The target was the quinol monooxygenase YgiN from Chloroflexota.

Target sequence: METHVIIGFKIKPDQVDKFTTHIKKIIPDTRSFEGCIDVGFYFNSDDENDLVVFESWESRAHYEKYFAWRTETGALGAIASYLDDEPSIRYLTKSDI

Starting antibody Fv, numbered sequentially along each chain: VH: EVQLQESGPSLVKPSQTLSLTCSVTGDSIKFSFQNWIRKFPGNKLEYMGYIDFGNITVYNPSLKSRISITRDTSKNQYYLQLNSVTTEDTATYYCARRKLNDVEYYWGQGTTLTVSS VL: DVLMTQTPLSLPVSLGDQASISCRSSQSVVDPKGDNKLEWYLQKPGQSPKLLIYKASNRFSGVPDRFSGSGSGTDFTLKISRVEAEDLGVYYCFQNLLDSQTFGAGTKLELK

Modelled complex:
């Protein structure tokens, strides 16, 4: 079942440019990862340190393999240094509403 | 100094659910892996599973239908639940924590849990 | 499901002997970075397991240089060049990929 992932990053003050530069370097590998359908990035218009990511994946298992891969390669540890807290992560399925 | 302490019952009846708590002091469980391992009589170690900071769980396939690992970062605790236990689940249970980018696990002392009627 | 086959299961030695313990995985334990995610642990009675070797060949901090790990892919070896009394106990290999984690059955290193 297709899974949508919404990620909220709370970026430390004065770290937004470093964070986005790092994300730009790694994101091509996300978009090409097995099961990735789409990735979009949105800053909160009212809070420049609040970045929301919408992702679509063929399944939750595909995303979980990707997350494990990012952890194993050290990418998540690297971006954690730019954050005030753990990212919020929600795993969603499409509703018929 | 980081310390991990397992807590819960020492005796559970067959078919019941085993529930254990790992309390961590000295550091936050954020940005880390929270693991459960058990040691059977006869010195066999079994890795049971982990939960990470994305709330993604990875479980030993032999336990997949019975195991649940959860965490509560506000209490700095994580939990093991194992359903439908049998006497074969009698073991010493360890919690172990590893931070992102570290190679070393910090282990609890272990707690012995017996499944018996 | 990755199976770890550890041999021998019991290894009687005299102090000063060289000891060698083998670990074979049913699948490659190489991660996306190319690292062998194979660890060696020693557990003594009443203690939690202690890390000796990580990434197949790296000694953990404080581990004596008489311990060495080698191998890649699926076949791994732990060697102790001169066994000391403090080295007695049960040795475990452990594969630690993020999507899979498995201990070997253990090798009891004991005096003859």
């Amino acid at each position: 079942m297709e899974t949508h992932v919404i990620i909220g990053f709370k970026i430390k003050p004065d770290q937004v440019d470093k964070f986005t530069t790092h994300i730009k370097k790694i994101i091509p590998d996300t978009r090409s990862f097995e099961g990735c359908i789409d990735v979009g990035f949105y800053f909160n218009s009212d809070d420049e340190n609040d970045l929301v990511v919408f992702e679509s994946w063929e399944s939750r298992a595909h995303y979980e393999k990707y997350f494990a891969w990012r952890t194993e390669t050290g990418a998540l540890g690297a971006i954690a240094s730019y954050l005030d807290d753990e990212p919020s992560i929600r795993y969603l399925t499409k509703s018929d509403i | 100094e980081v310390q991990l302490q397992e807590s819960g019952p020492s005796l559970v009846k067959p078919s019941q659910t085993l529930s254990l708590t790992c309390s961590v002091t000295g550091d936050s469980i954020k940005f880390s892996f929270q693991n459960w391992i058990r040691k059977f009589p006869g010195n066999k170690l079994e890795y049971m599973g982990y939960i990470d900071f994305g709330n993604i769980t990875v479980y030993n396939p032999s336990l997949k239908s019975r195991i649940s690992i959860t965490r509560d970062t506000s209490k700095n605790q994580y939990y093991l639940q194992l359903n439908s236990v049998t006497t074969e689940d009698t073991a010493t249970y360890y919690c172990a924590r590893r931070k992102l980018n570290d190679v070393e696990y910090y282990w609890g002392q272990g707690t012995t849990l017996t499944v018996s009627s | 499901d990755v199976l770890m086959t550890q041999t021998p299961l019991s290894l009687p030695v005299s102090l000063g002997d060289q000891a060698s313990i083998s670990c074979r995985s049913s699948q490659s334990v190489v991660d996306p970075k190319g690292d062998n995610k194979l660890e060696w642990y020693l557990q003594k009675p009443g203690q939690s397991p202690k890390l000796l070797i990580y990434k197949a060949s790296n000694r953990f901090s404080g581990v004596p240089d008489r311990f060495s790990g080698s191998g890649s892919g699926t076949d791994f070896t732990l060697k102790i060049s001169r066994v000391e009394a403090e080295d007695l106990g049960v040795y475990y290999c452990f594969q630690n990929l993020l999507d899979s984690q498995t201990f070997g059955a253990g090798t009891k290193l004991e005096l003859k």

All structures and binding outcomes here were predicted by computation, and none was measured.

Round 1 tested light-chain N96D. Predicted affinity showed a steep decline from the reference, at this point the starting design. Asn96, in CDR-L3, had no steady contact with the target, and the variant could not be placed reliably. The contacts did not explain the loss, though an added negative charge may have been unwelcome in a loop that faced target Glu72.

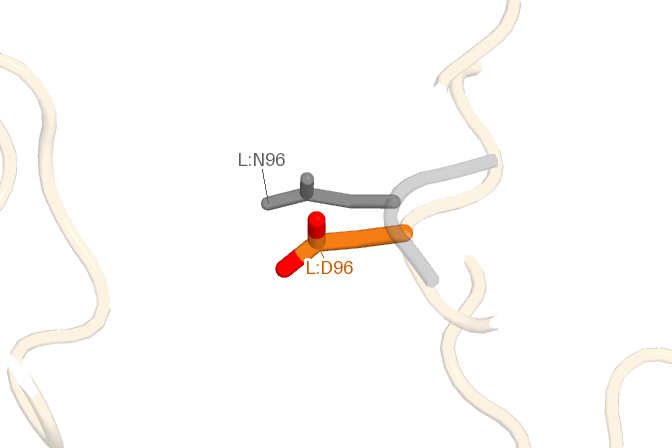
Light-chain N96D laid onto the reference pose, with no target residue close enough to draw; close-ups show old side chains in gray, new ones in orange and target residues in blue. Here and below, any dashes link polar atoms that lie close in one sampled model; some don't hold up in repeat predictions, and the text doesn't count them.

Round 2 combined heavy-chain G54D + light-chain L98S, and the calculation suggested much poorer binding. Gly54 in CDR-H2 had made a backbone hydrogen bond to target Tyr91, while Leu98 in CDR-L3 had rested against target Ala68, Thr71 and Glu72. The variant had no dependable pose. Aspartate could have strained the glycine's backbone geometry, and serine offered less nonpolar surface to the target helix, but their effects could not be separated.

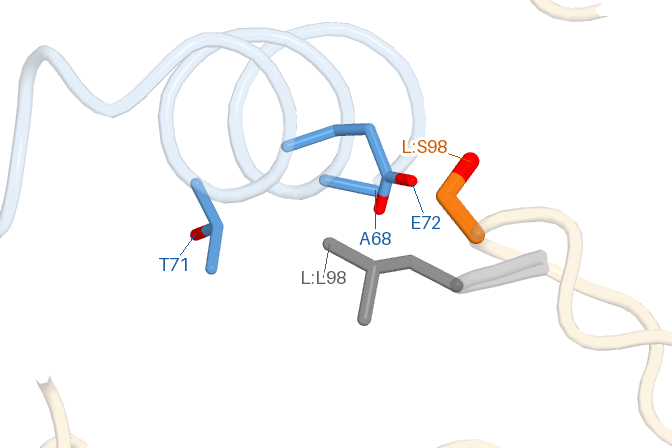
Light-chain L98S laid onto the reference pose, with target Ala68, Thr71 and Glu72.

Round 3 made light-chain K33D + L98W, leaving predicted affinity greatly diminished. Lys33 in CDR-L1 had touched target Thr73, and Leu98 had lain along the same helix. No reliable complex emerged. A charge reversal near target Glu72 and the bulk of tryptophan were both plausible causes.

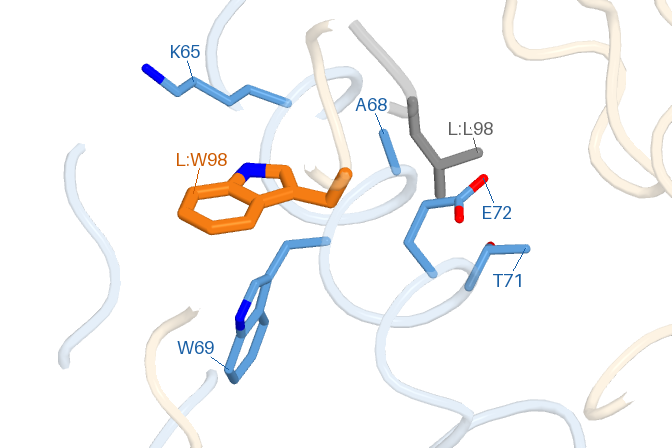
Light-chain L98W with target Lys65, Ala68, Trp69, Thr71 and Glu72.

Round 4 tried light-chain K33L + D99R. The affinity estimate was an improvement over the reference. Leu33 kept the contact with target Thr73, and Arg99 in CDR-L3 reached target Ala68, whereas Asp99 had made no steady contact. Light-chain Pro32 also gained a contact with Thr73. Leucine may have suited the threonine's methyl group, and arginine offered longer reach while removing an acid near an acidic surface. Neither mutation was isolated, and both were carried into the new reference.

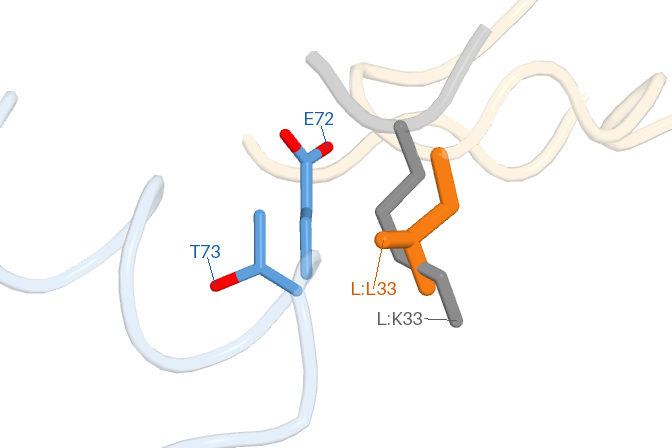
Light-chain K33L with target Glu72 and Thr73.

Round 5 introduced heavy-chain V58K + E104L, for which modelling pointed to far weaker binding. Neither Val58 in CDR-H2 nor Glu104 in CDR-H3 had steadily touched the target, yet the variant's pose was uncertain. The contacts offered no explanation, although an effect on the antibody's own structure was possible.

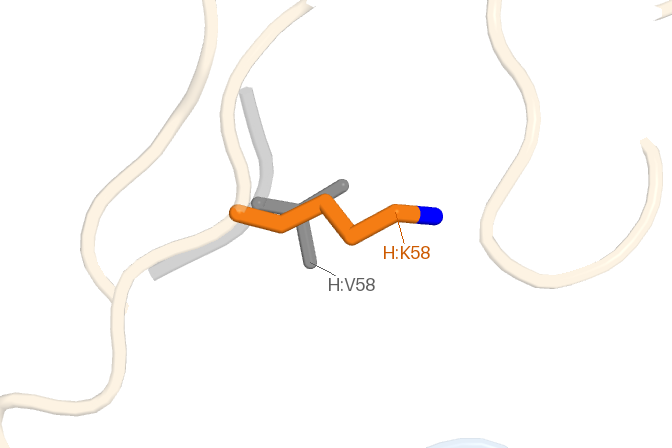
Heavy-chain V58K laid onto the reference pose, with no target residue near enough to draw.

Round 6 paired heavy-chain V58K + light-chain N96D, and expected affinity fell far below the reference. Both original residues lacked steady target contacts, and the variant again could not be positioned with confidence. Because N96D alone had already caused a large predicted loss, this round said little about V58K.

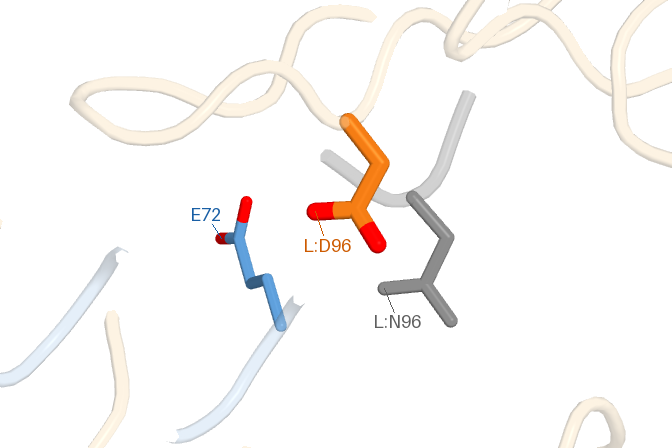
Light-chain N96D with target Glu72.

Round 7 tested heavy-chain R98V. Computed affinity improved on the reference. Neither arginine nor valine at this CDR-H3 position made steady contact with the target. Elsewhere, light-chain Arg99 gained a contact with target Lys65, and heavy-chain Asn101 lost one with target Gly77. The benefit was therefore probably indirect, perhaps because a compact, branched side chain let the loop settle differently. R98V joined the reference.

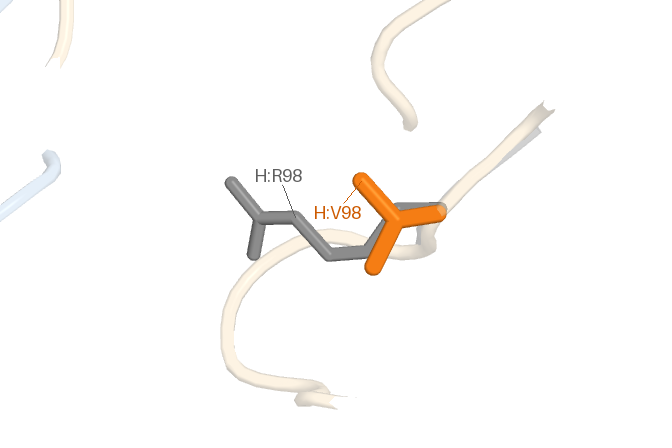
Heavy-chain R98V, with no target residue close enough to draw.

Round 8 made light-chain L98P, and the prediction suggested poorer binding. In the reference, Leu98 lay against target Ala68, Thr71 and Glu72, and its backbone hydrogen-bonded to Glu72. Pro98 retained only the nonpolar contact with Glu72. Proline has less reach than leucine and no backbone NH to donate, which likely accounted for the lost interactions.

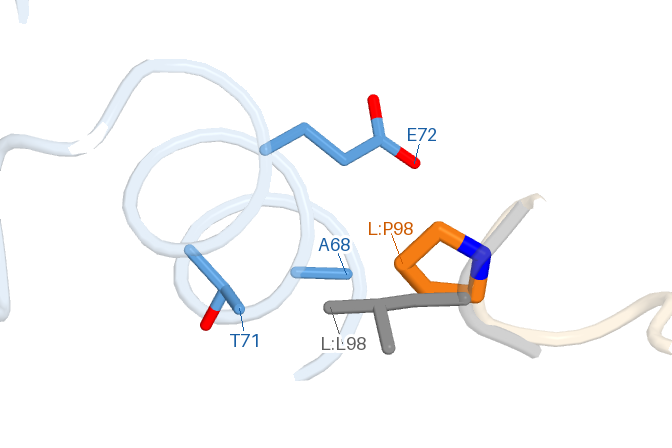
Light-chain L98P with target Ala68, Thr71 and Glu72.

Round 9 combined heavy-chain F53Y + N55F in CDR-H2, with predicted affinity diminished versus the reference. Phe53 had bridged target Phe67 and Leu76 on the helical side and Glu86 and Pro87 in a loop. Tyr53 kept the helical contacts and hydrogen-bonded to target Thr71, but let go of the loop. Asn55 had grazed target Arg60, whereas Phe55 found no steady partner. Heavy-chain Phe31 also lost target Leu83, and heavy-chain Leu100 lost Leu76. The new hydrogen bond apparently did not repay the lost packing, whichever mutation was responsible.

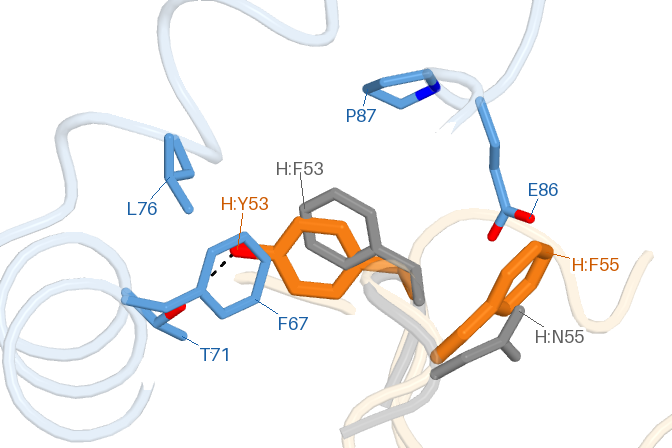
Heavy-chain F53Y + N55F with target Phe67, Thr71, Leu76, Glu86 and Pro87.

Round 10 tried heavy-chain F31Y + D52S. The affinity estimate was a sharp decline from the reference. Phe31 in CDR-H1 had covered target Ala80, Leu83, Asp85, Glu86 and Pro87, with a backbone hydrogen bond to Glu86. Tyr31 hydrogen-bonded to the backbone of Asp85 and Glu86 and kept most of that coverage, but lost Leu83. In CDR-H2, Ser52 only brushed target Phe67, against which Asp52 had sat. Looser packing at either site could have outweighed the polar contacts.

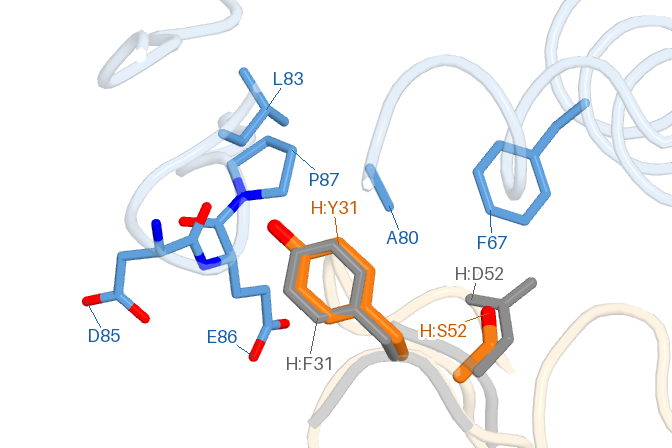
Heavy-chain F31Y + D52S with target Phe67, Ala80, Leu83, Asp85, Glu86 and Pro87.

Round 11 changed the same positions with heavy-chain F31L + D52F, and modelling suggested much poorer binding. No trustworthy pose was found. Leucine lacked the broad ring that had covered the target from Ala80 to Pro87, and phenylalanine may have crowded the space Asp52 had occupied beside target Phe67. Either could have been enough.

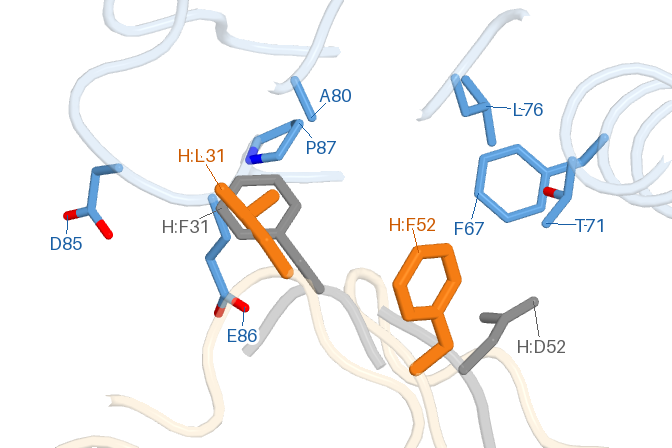
Heavy-chain F31L + D52F with target Phe67, Thr71, Leu76, Ala80, Asp85, Glu86 and Pro87.

Round 12 tested light-chain L97G, which left expected affinity greatly reduced. Leu97 in CDR-L3 had only skimmed target Glu72, and Gly97 had no steady contact. So small a change at the interface hardly explained so large a drop. Glycine may have loosened the loop that presented light-chain Leu98 and Arg99.

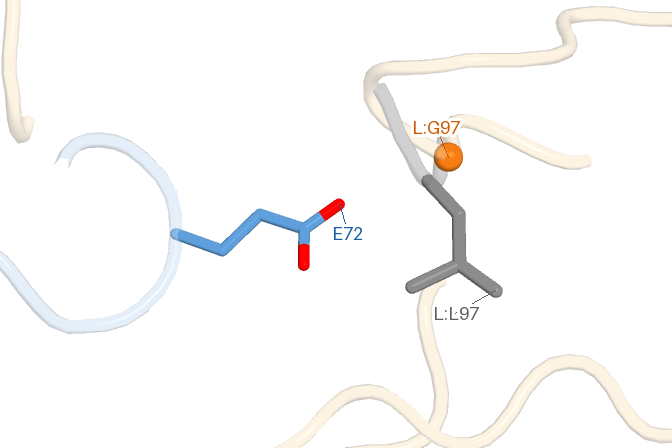
Light-chain L97G with target Glu72.

Round 13 made heavy-chain D52G. Computed affinity declined from the reference. The contact with target Phe67 disappeared with the side chain, and the changes spread. Heavy-chain Gly54 lost its backbone hydrogen bond to target Tyr91, heavy-chain Phe31 lost target Pro87, and heavy-chain Ile56 exchanged target Glu64 for Tyr91. Asp52 thus seemed both to fill space beside Phe67 and to help hold CDR-H2 in register.

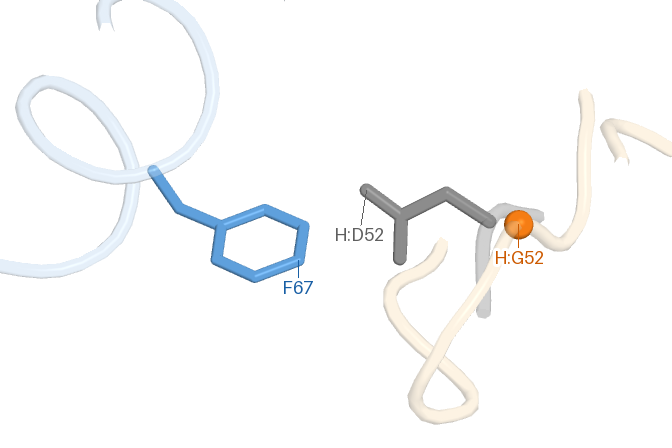
Heavy-chain D52G with target Phe67.

Round 14 combined heavy-chain K30H + light-chain P32S, and the calculation indicated far weaker binding. Lys30 in CDR-H1 had formed a salt bridge with target Asp85. His30, shorter and usually neutral, made a hydrogen bond instead while still touching target Glu86. Pro32 in CDR-L1 had nestled against target Trp69, Glu72 and Thr73, whereas Ser32 only hydrogen-bonded to Glu72.

Elsewhere, light-chain Asp31 sat close to the like charge of Glu72, light-chain Leu98 lost its hydrogen bond to Glu72, light-chain Arg99 lost target Lys65, and heavy-chain Phe53 lost target Pro87. Hydrogen bonds appeared poor substitutes for a charge pair and a rigid nonpolar ring, though each mutation's share was unknown.

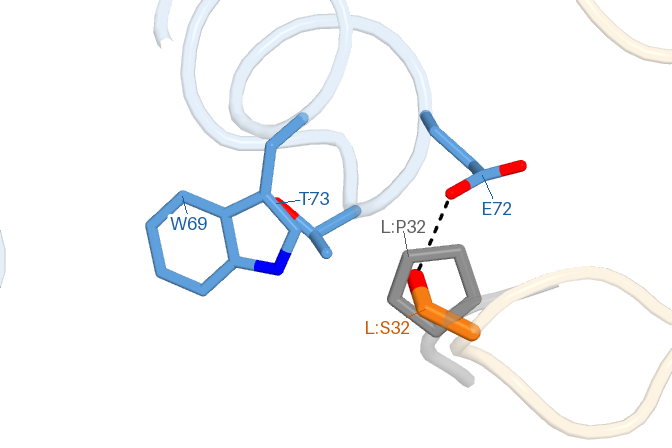
Light-chain P32S with target Trp69, Glu72 and Thr73.

Round 15 introduced heavy-chain F53H + L100P, with predicted affinity falling far short of the reference. Phe53 had lain among target Phe67, Leu76, Glu86 and Pro87, and Leu100 in CDR-H3 against target Leu76 and Gly77. The variant could not be placed with confidence. A polar ring and a backbone-constraining proline may together have undone the hydrophobic cover around Leu76.

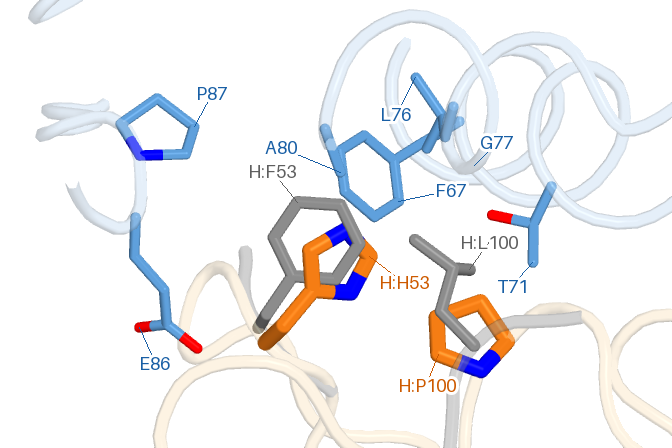
Heavy-chain F53H + L100P laid onto the reference pose, with target Phe67, Thr71, Leu76, Gly77, Ala80, Glu86 and Pro87.

Round 16 tried light-chain L97G + L98F. The affinity estimate was a large decline from the reference. Phe98 reproduced leucine's contacts with target Ala68, Thr71 and Glu72, including the backbone hydrogen bond, and Gly97 still grazed Glu72. Only the contact between light-chain Arg99 and target Lys65 was lost. Since L97G alone had produced a large predicted drop, phenylalanine could not be blamed, although it brought no evident rescue.

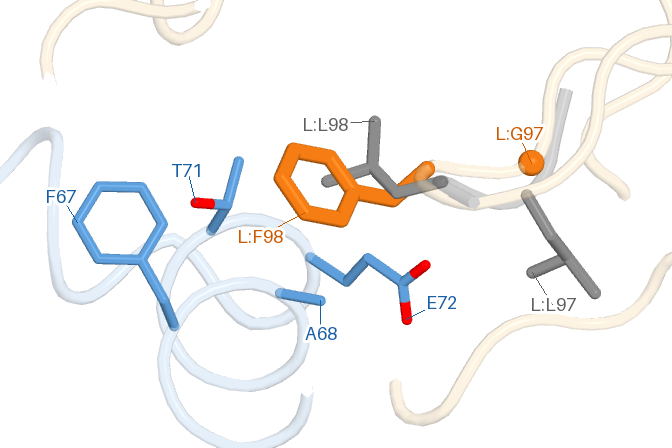
Light-chain L97G + L98F with target Phe67, Ala68, Thr71 and Glu72.

Round 17 paired heavy-chain F31N + light-chain L98N, and modelling suggested much poorer binding. Small polar amides replaced the ring that had covered the target loop around Pro87 and the leucine that had met the helix around Thr71. No dependable pose resulted, plausibly because nonpolar packing was stripped from both regions at once.

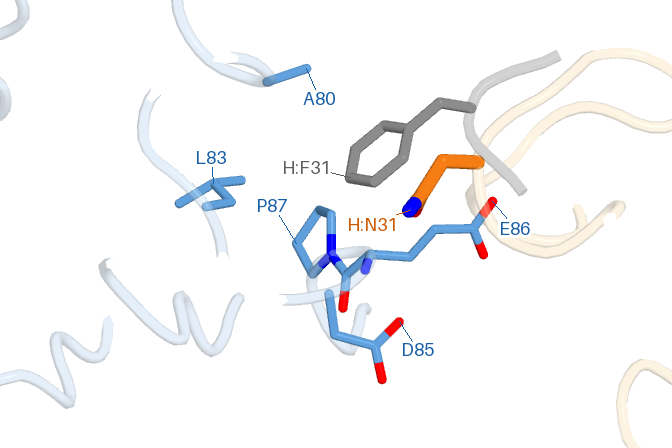
Heavy-chain F31N laid onto the reference pose, with target Ala80, Leu83, Asp85, Glu86 and Pro87.

Round 18 tested light-chain D31N, and predicted affinity stayed about level with the reference. Asp31 in CDR-L1 had made only marginal contact with target Glu72, while Asn31 hydrogen-bonded to it. Replacing an acid with an amide beside a glutamate was chemically reasonable, but the bond may have been too exposed to water to add much. The mutation was not carried forward.

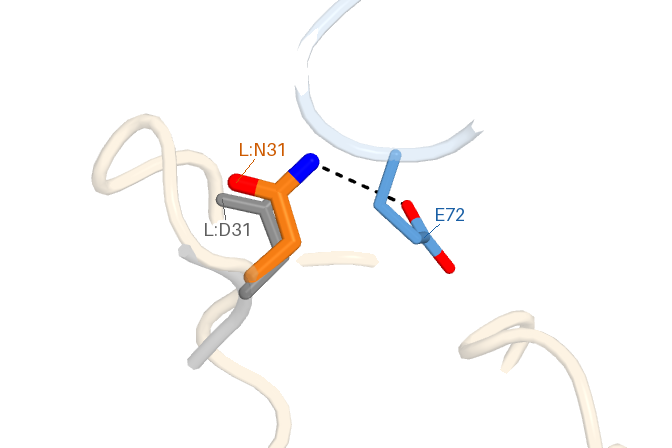
Light-chain D31N with target Glu72.

The best design overall was the reference from round 7, carrying light-chain K33L + D99R and heavy-chain R98V. Its modelled interface was confident, and it was predicted to bind far better than the starting design.

Final sequence: VH: EVQLQESGPSLVKPSQTLSLTCSVTGDSIKFSFQNWIRKFPGNKLEYMGYIDFGNITVYNPSLKSRISITRDTSKNQYYLQLNSVTTEDTATYYCARVKLNDVEYYWGQGTTLTVSS VL: DVLMTQTPLSLPVSLGDQASISCRSSQSVVDPLGDNKLEWYLQKPGQSPKLLIYKASNRFSGVPDRFSGSGSGTDFTLKISRVEAEDLGVYYCFQNLLRSQTFGAGTKLELK

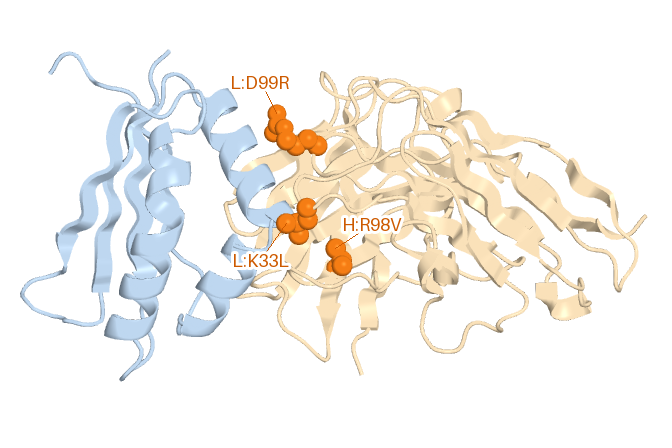
The whole final complex, with the target in pale blue, the binder in pale orange and side chains that differ from the start as orange spheres.

Taken together, the predictions favored close nonpolar packing along the target's helical surface and neighboring loop. In the heavy chain, that meant phenylalanine at 31 over target Ala80, Leu83 and Asp85 to Pro87, phenylalanine at 53 between target Phe67, Leu76 and the loop, and leucine at 100 against target Leu76 and Gly77. Heavy-chain Phe33 met target Thr71, while Asp52 and Ile56 met Phe67, and Gly54 supplied a backbone hydrogen bond to Tyr91. Positive charge at heavy-chain Lys30 and framework Arg71 complemented target Asp85 and Glu86. Just off the interface, valine was preferred to arginine at heavy-chain 98.

In the light chain, the predictions favored proline at 32 against target Trp69, Glu72 and Thr73, and leucine at 98 against Ala68, Thr71 and Glu72, with its backbone free to hydrogen-bond. Leucine at 33 beside target Thr73 and arginine at 99 beside Lys65 and Ala68 were favored as a pair, while 31 accepted aspartate or asparagine.

The mutations most clearly disfavored were those tested alone: aspartate at light-chain 96, glycine at light-chain 97 or heavy-chain 52, and proline at light-chain 98. Evidence for the other preferences came mostly from paired mutations or from contacts alone and was less certain, but no variant that traded packing for a new hydrogen bond was predicted to bind better.